# Nanobody mutants against a Hymenobacter STAS/SEC14 domain-containing protein

Target sequence: MLLRSLLDTPEITISYDADNQWLYADWKGEHDQESSQRCCMLLLDSLRQWPCHKLLNDNSSISKTTVQISVWGAWWLEEMMRAGLQYVAWIYPRDFAARQATEATLQLIQRPVVMSFDDVATAYFWLQKQPVLAQ

Starting nanobody, numbered sequentially along the chain: QVQLAESGGGLVQPGGSLRLSCSASGGDFRFYSMGWYRQAPGKQRELVASIGWLYRSDTNYADSVKGRFTISRDNVEKRVYLEMNNLKPEDTAVYYCNAKNLADEYWGQGTQVTVSS

The two are predicted to dock like this:
Amino acid sequence: MLLRSLLDTPEITISYDADNQWLYADWKGEHDQESSQRCCMLLLDSLRQWPCHKLLNDNSSISKTTVQISVWGAWWLEEMMRAGLQYVAWIYPRDFAARQATEATLQLIQRPVVMSFDDVATAYFWLQKQPVLAQ
Amino acid sequence: QVQLAESGGGLVQPGGSLRLSCSASGGDFRFYSMGWYRQAPGKQRELVASIGWLYRSDTNYADSVKGRFTISRDNVEKRVYLEMNNLKPEDTAVYYCNAKNLADEYWGQGTQVTVSS
């Protein structure tokens, strides 16, 4: 397995999976709007440096979140798509309140293709099956 | 469903070594965090060592075993190991293999380790 660590901070770990050609993001701890935006920009920077079309976005280690839907988030998703992102497998936080906030946000996303999961293995195999589209 | 089977326990003298093995069947082994726990008579079960799954491969050790014990895994053979060196009488316990993911947690039946002269 060819897994490359791109960034490791207390708030997020970002890795590139060369076998699957995707980014893995492990969000950790408590997040508010400021920390979420900071981590989102780190993800965008990583995608720009390591171009790929898929993200395995793991929120299972989030203990608390106060992040809400925002115009900024819509902008960030557009920048991620501009950088090549086509598919996100989004693993829910285990904390119930954080999970509900995440669900509300995901229901408003029309692009890119996002699917949510409570199980990492299911997310992994779903993401593998997604066809990367040219242009 | 994951099934876990431990082996390698036994009686050993202080300062000796043992290697515990745990075989896993069922499920996809790559996606489970694996661990060894132990429970001495009259005490609570405690974590000895853990090793993460596919994307979180970090190891973690109880302070009492750091430098003496080493956890490792073989994803091809679906096994996890605990190399125990410089064993002490206080290491005497039943050792349990553990596998867990976000939804489920599984335990083996345990294997007895006894450190006595």

All structures and binding changes here are computed predictions, not measurements.

## 1. W53I/R56Y

Would W53I/R56Y be worth keeping for binding?

Result: No, predicted binding declines sharply, and the mutant has no reliable pose. In the baseline's CDR2, W53 rests against target Y24 and V120, while R56 forms salt bridges with target D26 and D58 and hydrogen bonds with S60 and S61. Losing the large ring, the charge or both could be responsible.

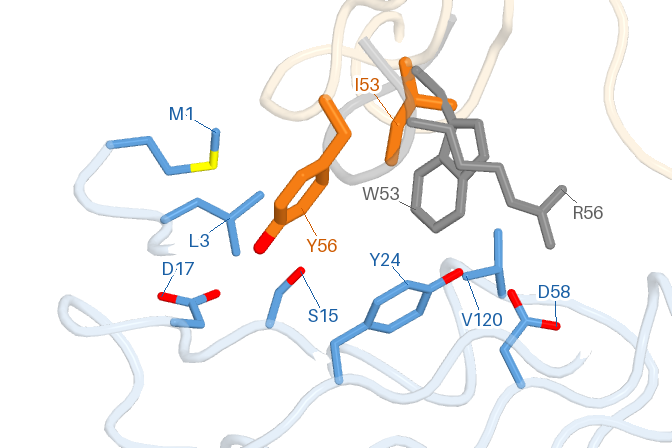
W53I/R56Y overlaid on the baseline pose near target Y24, D58 and V120, with old side chains gray, new ones orange and target residues blue. These views use one predicted model apiece and draw its polar contacts as dashes; the text goes by what most predictions agree on, which may be fewer bonds.

## 2. Y55R/R56S

How does Y55R/R56S fare against the baseline?

Result: It is predicted to fare far worse, with no dependable placement. Binder Y55 normally nestles among target L3, D17, Y24, L56 and Y124, hydrogen bonding to D17 and W22. Arginine probably suits this largely hydrophobic pocket poorly, though R56S also removes salt bridges.

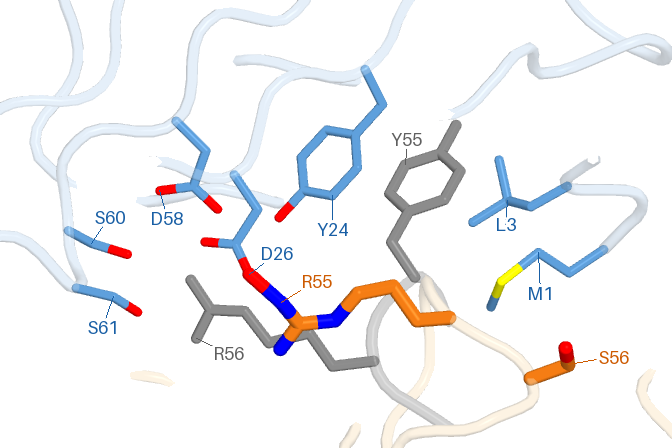
Y55R/R56S near target L3, Y24, D26 and D58.

## 3. L54I

Any binding penalty or bonus from L54I?

Result: Neither is predicted, so the baseline stays. In CDR2, L54 touches target M1 and Y124, whereas isoleucine keeps only M1. The second contact appears dispensable.

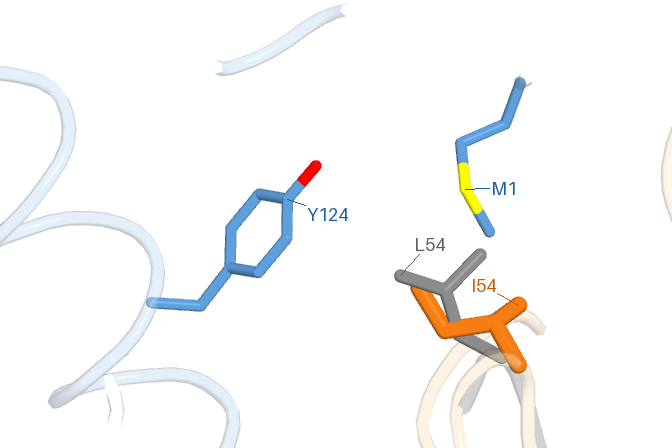
L54I beside target M1 and Y124.

## 4. Y55W/L102E

Is binding preserved, improved or reduced following Y55W/L102E?

Result: Predicted binding is greatly reduced, and the pose is uncertain. Tryptophan may crowd the pocket that holds binder Y55. In CDR3, glutamate replaces a leucine touching target S60 and could be repelled by target D118 and D119. Either swap may be at fault.

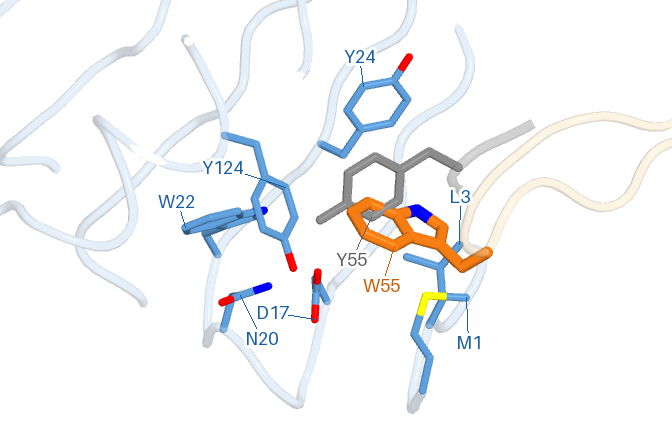
Y55W overlaid on the baseline pose near target D17, W22 and Y24.

## 5. R56L

How does predicted affinity respond to R56L?

Result: It holds steady, and the baseline stays. Leucine gives up arginine's salt bridges and hydrogen bonds but lies against target Y24 and D26. The new packing may compensate, and a positive charge here seems optional.

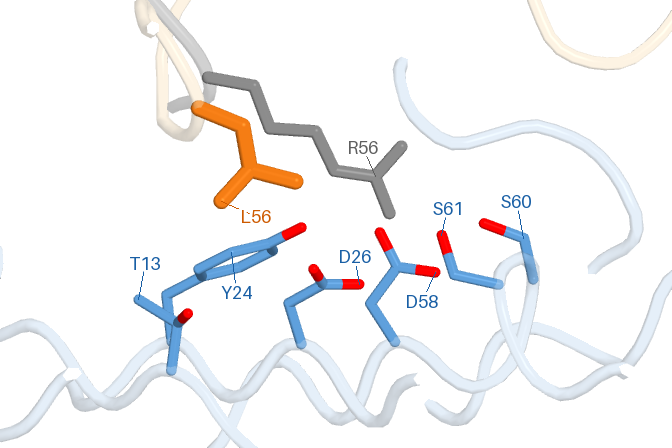
R56L near target Y24, D26 and D58.

## 6. D28Y/Y55K

If adopted, would D28Y/Y55K help binding?

Result: No, predicted binding drops steeply, and no convincing pose emerges. D28 in CDR1 only grazes target F125, while binder Y55 is extensively engaged. Replacing its ring with a flexible, charged chain is the likelier cause, but the swaps are not separated.

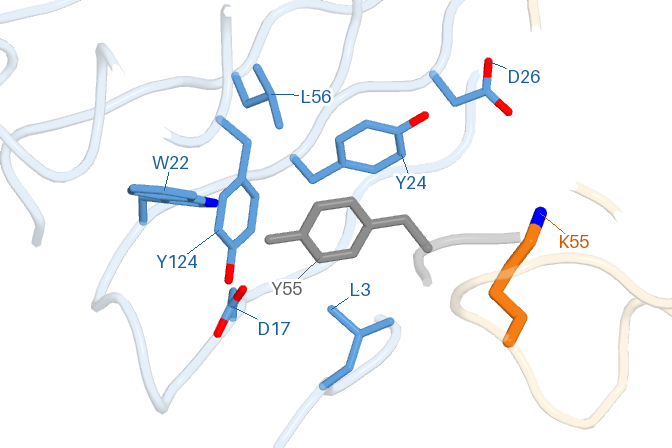
Y55K overlaid on the baseline pose near target D17, W22 and L56.

## 7. L54K

How does the L54K mutant compare with the baseline?

Result: It is predicted to fare worse and cannot be placed reliably. Leucine offers target M1 and Y124 a compact nonpolar surface, which a charged lysine probably replaces poorly.

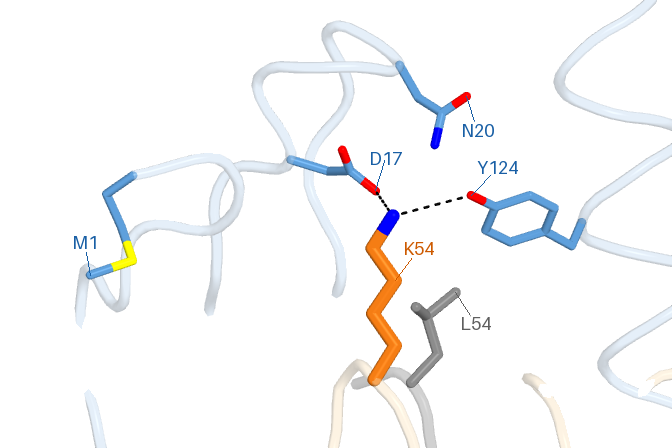
L54K near target M1, D17 and Y124.

## 8. L54Y

Does L54Y bring a binding penalty, a bonus or neither?

Result: A penalty is predicted. Tyrosine loses leucine's contacts with target M1 and Y124 and merely brushes L3, D17 and D19. Alongside the isoleucine and lysine mutants, this suggests binder position 54 prefers a medium-sized aliphatic side chain.

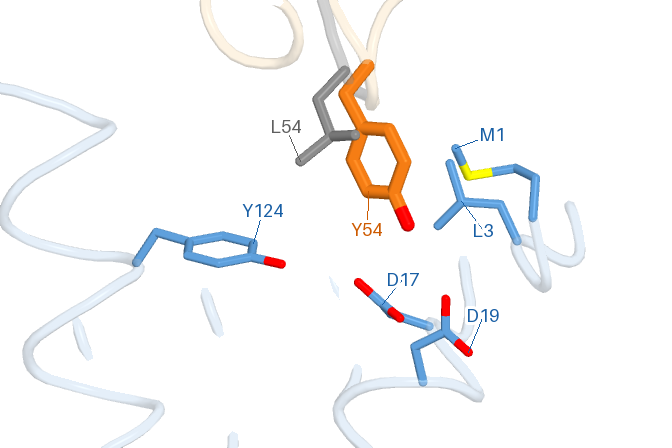
L54Y near target M1, L3, D17, D19 and Y124.

## 9. W53I/Y55W

Does W53I/Y55W preserve, improve or reduce binding?

Result: It greatly reduces predicted binding, leaving no trustworthy pose. One swap shrinks the side chain against target Y24 and V120, and the other enlarges the one beside target D17 and W22. Both may spoil the fit, but neither is tested alone.

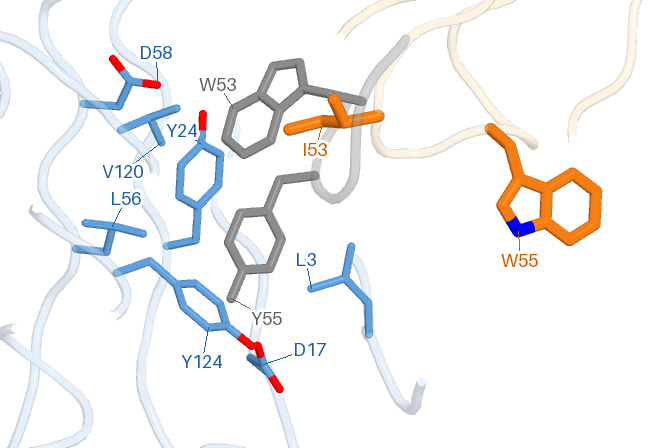
W53I/Y55W overlaid on the baseline pose near target D17, Y24 and V120.

## 10. L102F

What does L102F do to predicted affinity?

Result: It barely changes, so the baseline stands. Leucine touches target S60, while phenylalanine lies against R94, D118 and D119 and makes a backbone hydrogen bond to R94. A nonpolar ring may gain little on such a charged patch.

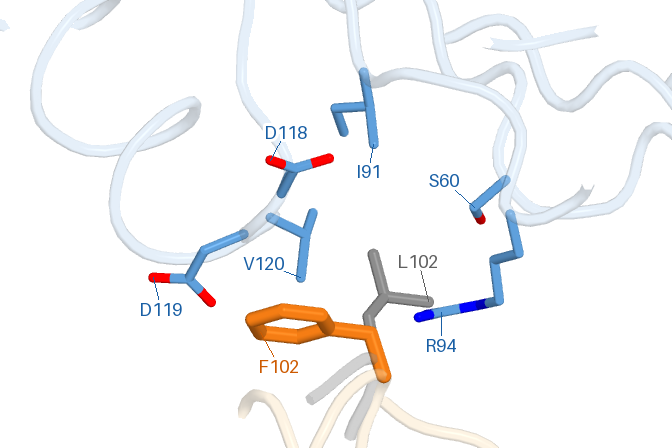
L102F near target S60, R94, D118 and D119.

## 11. Y55F/R56N

Is Y55F/R56N worth adopting?

Result: No, predicted binding falls heavily, and the placement is unresolved. Phenylalanine keeps the ring but lacks the hydroxyl that can hydrogen bond to target D17 and W22. Since binder position 56 tolerates leucine, the hydroxyl is a reasonable suspect, although asparagine could also contribute.

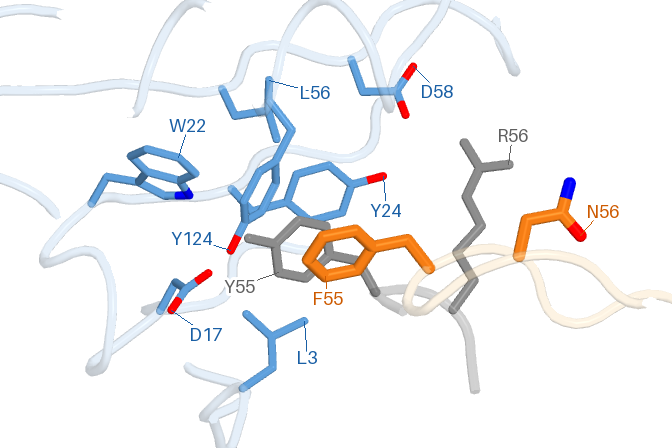
Y55F/R56N near target D17, W22 and D58.

## 12. L54I/L102R

How does L54I/L102R fare relative to the baseline?

Result: It is predicted to fare better and becomes the baseline, carrying both swaps forward. I54 again touches only target M1. Leaving leucine's contact with target S60, R102 packs against R94 and D118, forms a salt bridge with D118, and hydrogen bonds to the backbones of Y92, P93 and D118.

Because L54I alone is neutral, arginine probably supplies the gain. Its long side chain carries a positive charge and several hydrogen bond donors, which suit an aspartate flanked by backbone carbonyls. These apparently outweigh any repulsion from target R94, now close to both binder R102 and R56.

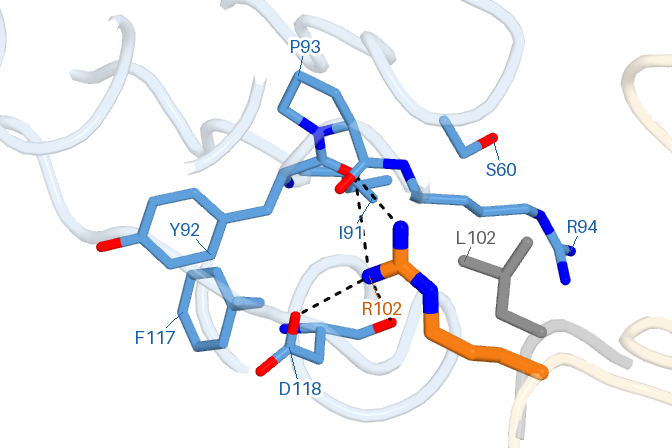
L102R near target Y92, P93, R94 and D118.

## 13. D104T

Any cost or benefit to binding from D104T?

Result: Neither is predicted, and the swap is not kept. This CDR3 position makes no lasting target contact as aspartate or threonine, consistent with its charge mattering little.

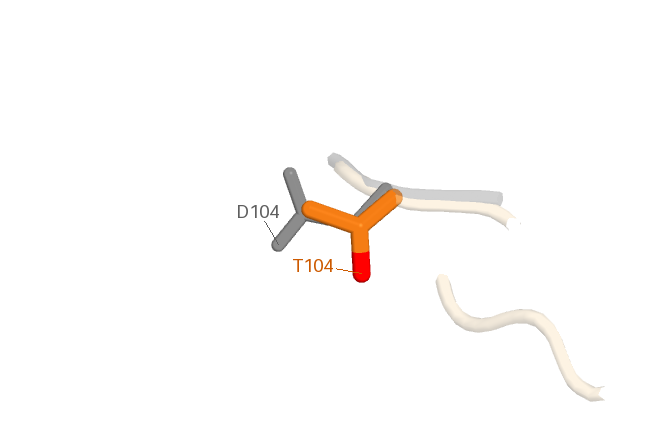
D104T, with no target residue close enough to draw.

## 14. R30K/Y55N

Is binding preserved, improved or reduced with R30K/Y55N?

Result: Predicted binding is much reduced, with no credible pose. R30K conserves the charge of a CDR1 residue that only skims target Y124 and F125. Y55N is the likelier cause, since asparagine is too short to match tyrosine's packing, which in this baseline also includes target M1.

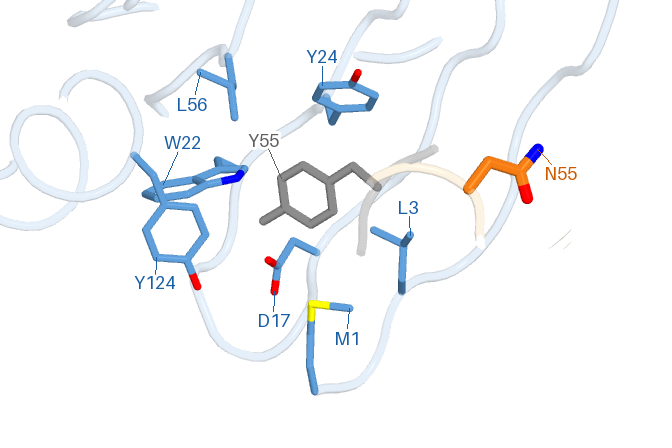
Y55N overlaid on the baseline pose near target M1, D17, W22 and Y24.

## 15. Y55R

What change in predicted affinity follows Y55R?

Result: It falls sharply, and the pose is again uncertain. This mutant isolates binder position 55. Although arginine could in principle pair with target D17, charge seems no substitute for a ring seated among target L3, Y24, L56 and Y124.

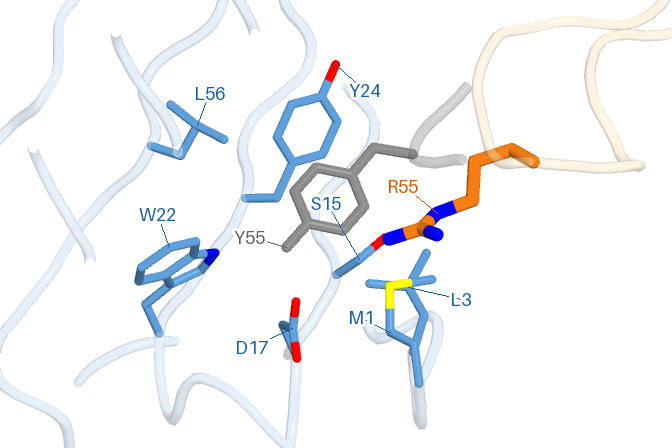
Y55R overlaid on the baseline pose near target L3, D17, Y24 and L56.

## 16. F29I

Would F29I be worth keeping for binding?

Result: Yes, predicted binding improves, and this mutant becomes the baseline. Neither residue at this CDR1 position touches the target consistently, so contacts do not explain the gain. An effect on loop shape is possible but unproven.

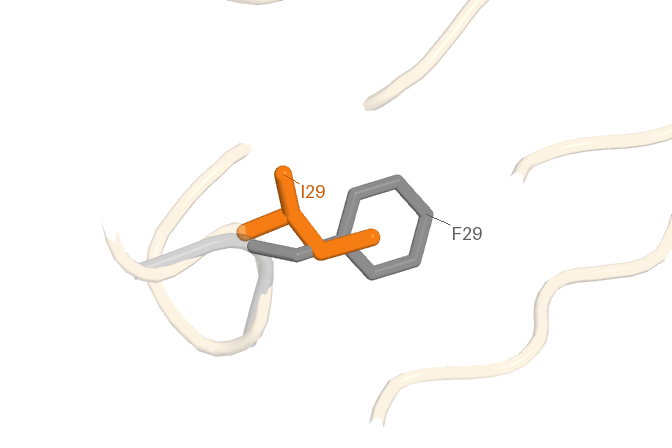
F29I, with no target residue near enough to show.

## 17. W53F

How does the W53F mutant fare against the baseline?

Result: It is predicted to fare worse. Tryptophan spans target Y24 and V120, whereas phenylalanine reaches only V120. Aromatic character alone seems insufficient, and the larger ring system probably matters.

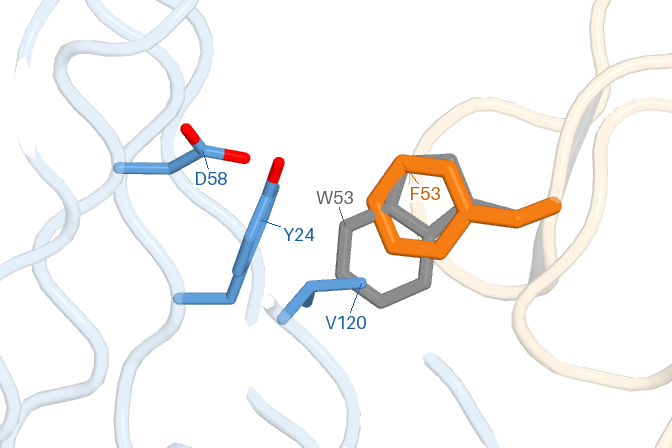
W53F near target Y24, D58 and V120.

## 18. Y55G/R102H

Any binding penalty or bonus from Y55G/R102H?

Result: A large penalty is predicted, with no reliable pose. Glycine removes the whole side chain at binder position 55. Histidine, shorter and mostly neutral, is unlikely to reproduce R102's salt bridge with target D118 or its hydrogen bonds to the target backbone. The two effects cannot be separated.

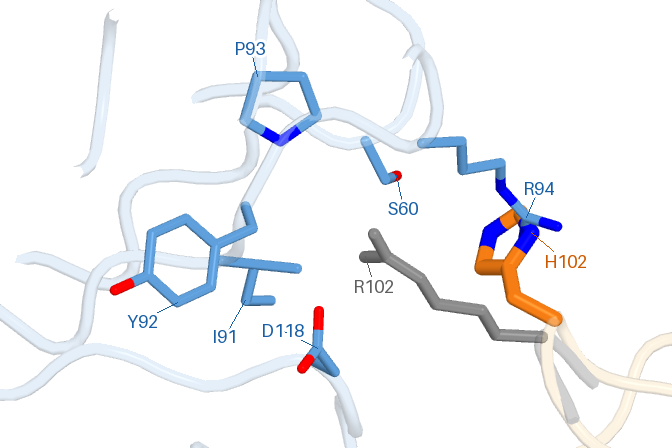
R102H overlaid on the baseline pose near target Y92, P93, R94 and D118.

## The final design and what the target favors

The best design carries F29I/L54I/L102R. It is predicted to bind far better than the starting nanobody, and its interface is modelled with confidence.

Final sequence: QVQLAESGGGLVQPGGSLRLSCSASGGDIRFYSMGWYRQAPGKQRELVASIGWIYRSDTNYADSVKGRFTISRDNVEKRVYLEMNNLKPEDTAVYYCNAKNRADEYWGQGTQVTVSS

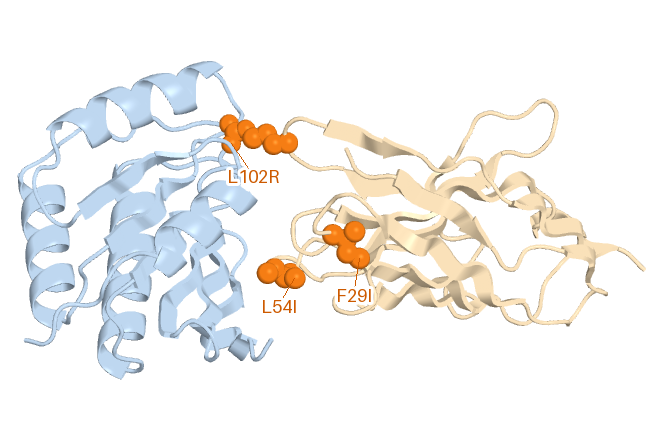
The whole final complex, with the target pale blue, the binder pale orange and side chains that differ from the start as orange spheres.

The predictions favor an aromatic core in CDR2. Binder Y55 fills the pocket formed by target M1, L3, Y24, L56 and Y124 and hydrogen bonds to D17 and W22. Every mutant replacing it does far worse, though only arginine is tested alone. Position 53 favors tryptophan to span target Y24 and V120, and position 54 favors leucine or isoleucine against target M1. Binder F31, never varied, covers target V120, A121, Y124 and F125.

Around this core, the predictions favor arginine at binder position 102, facing target D118 and the neighboring backbone. Position 56 accepts either arginine, pairing with target D26 and D58, or leucine, packing against Y24 and D26. Isoleucine is preferred to phenylalanine at binder position 29 for reasons that remain unclear.

On these predictions, the swaps to avoid are those that replace Y55, shrink W53, or put lysine or tyrosine at binder position 54.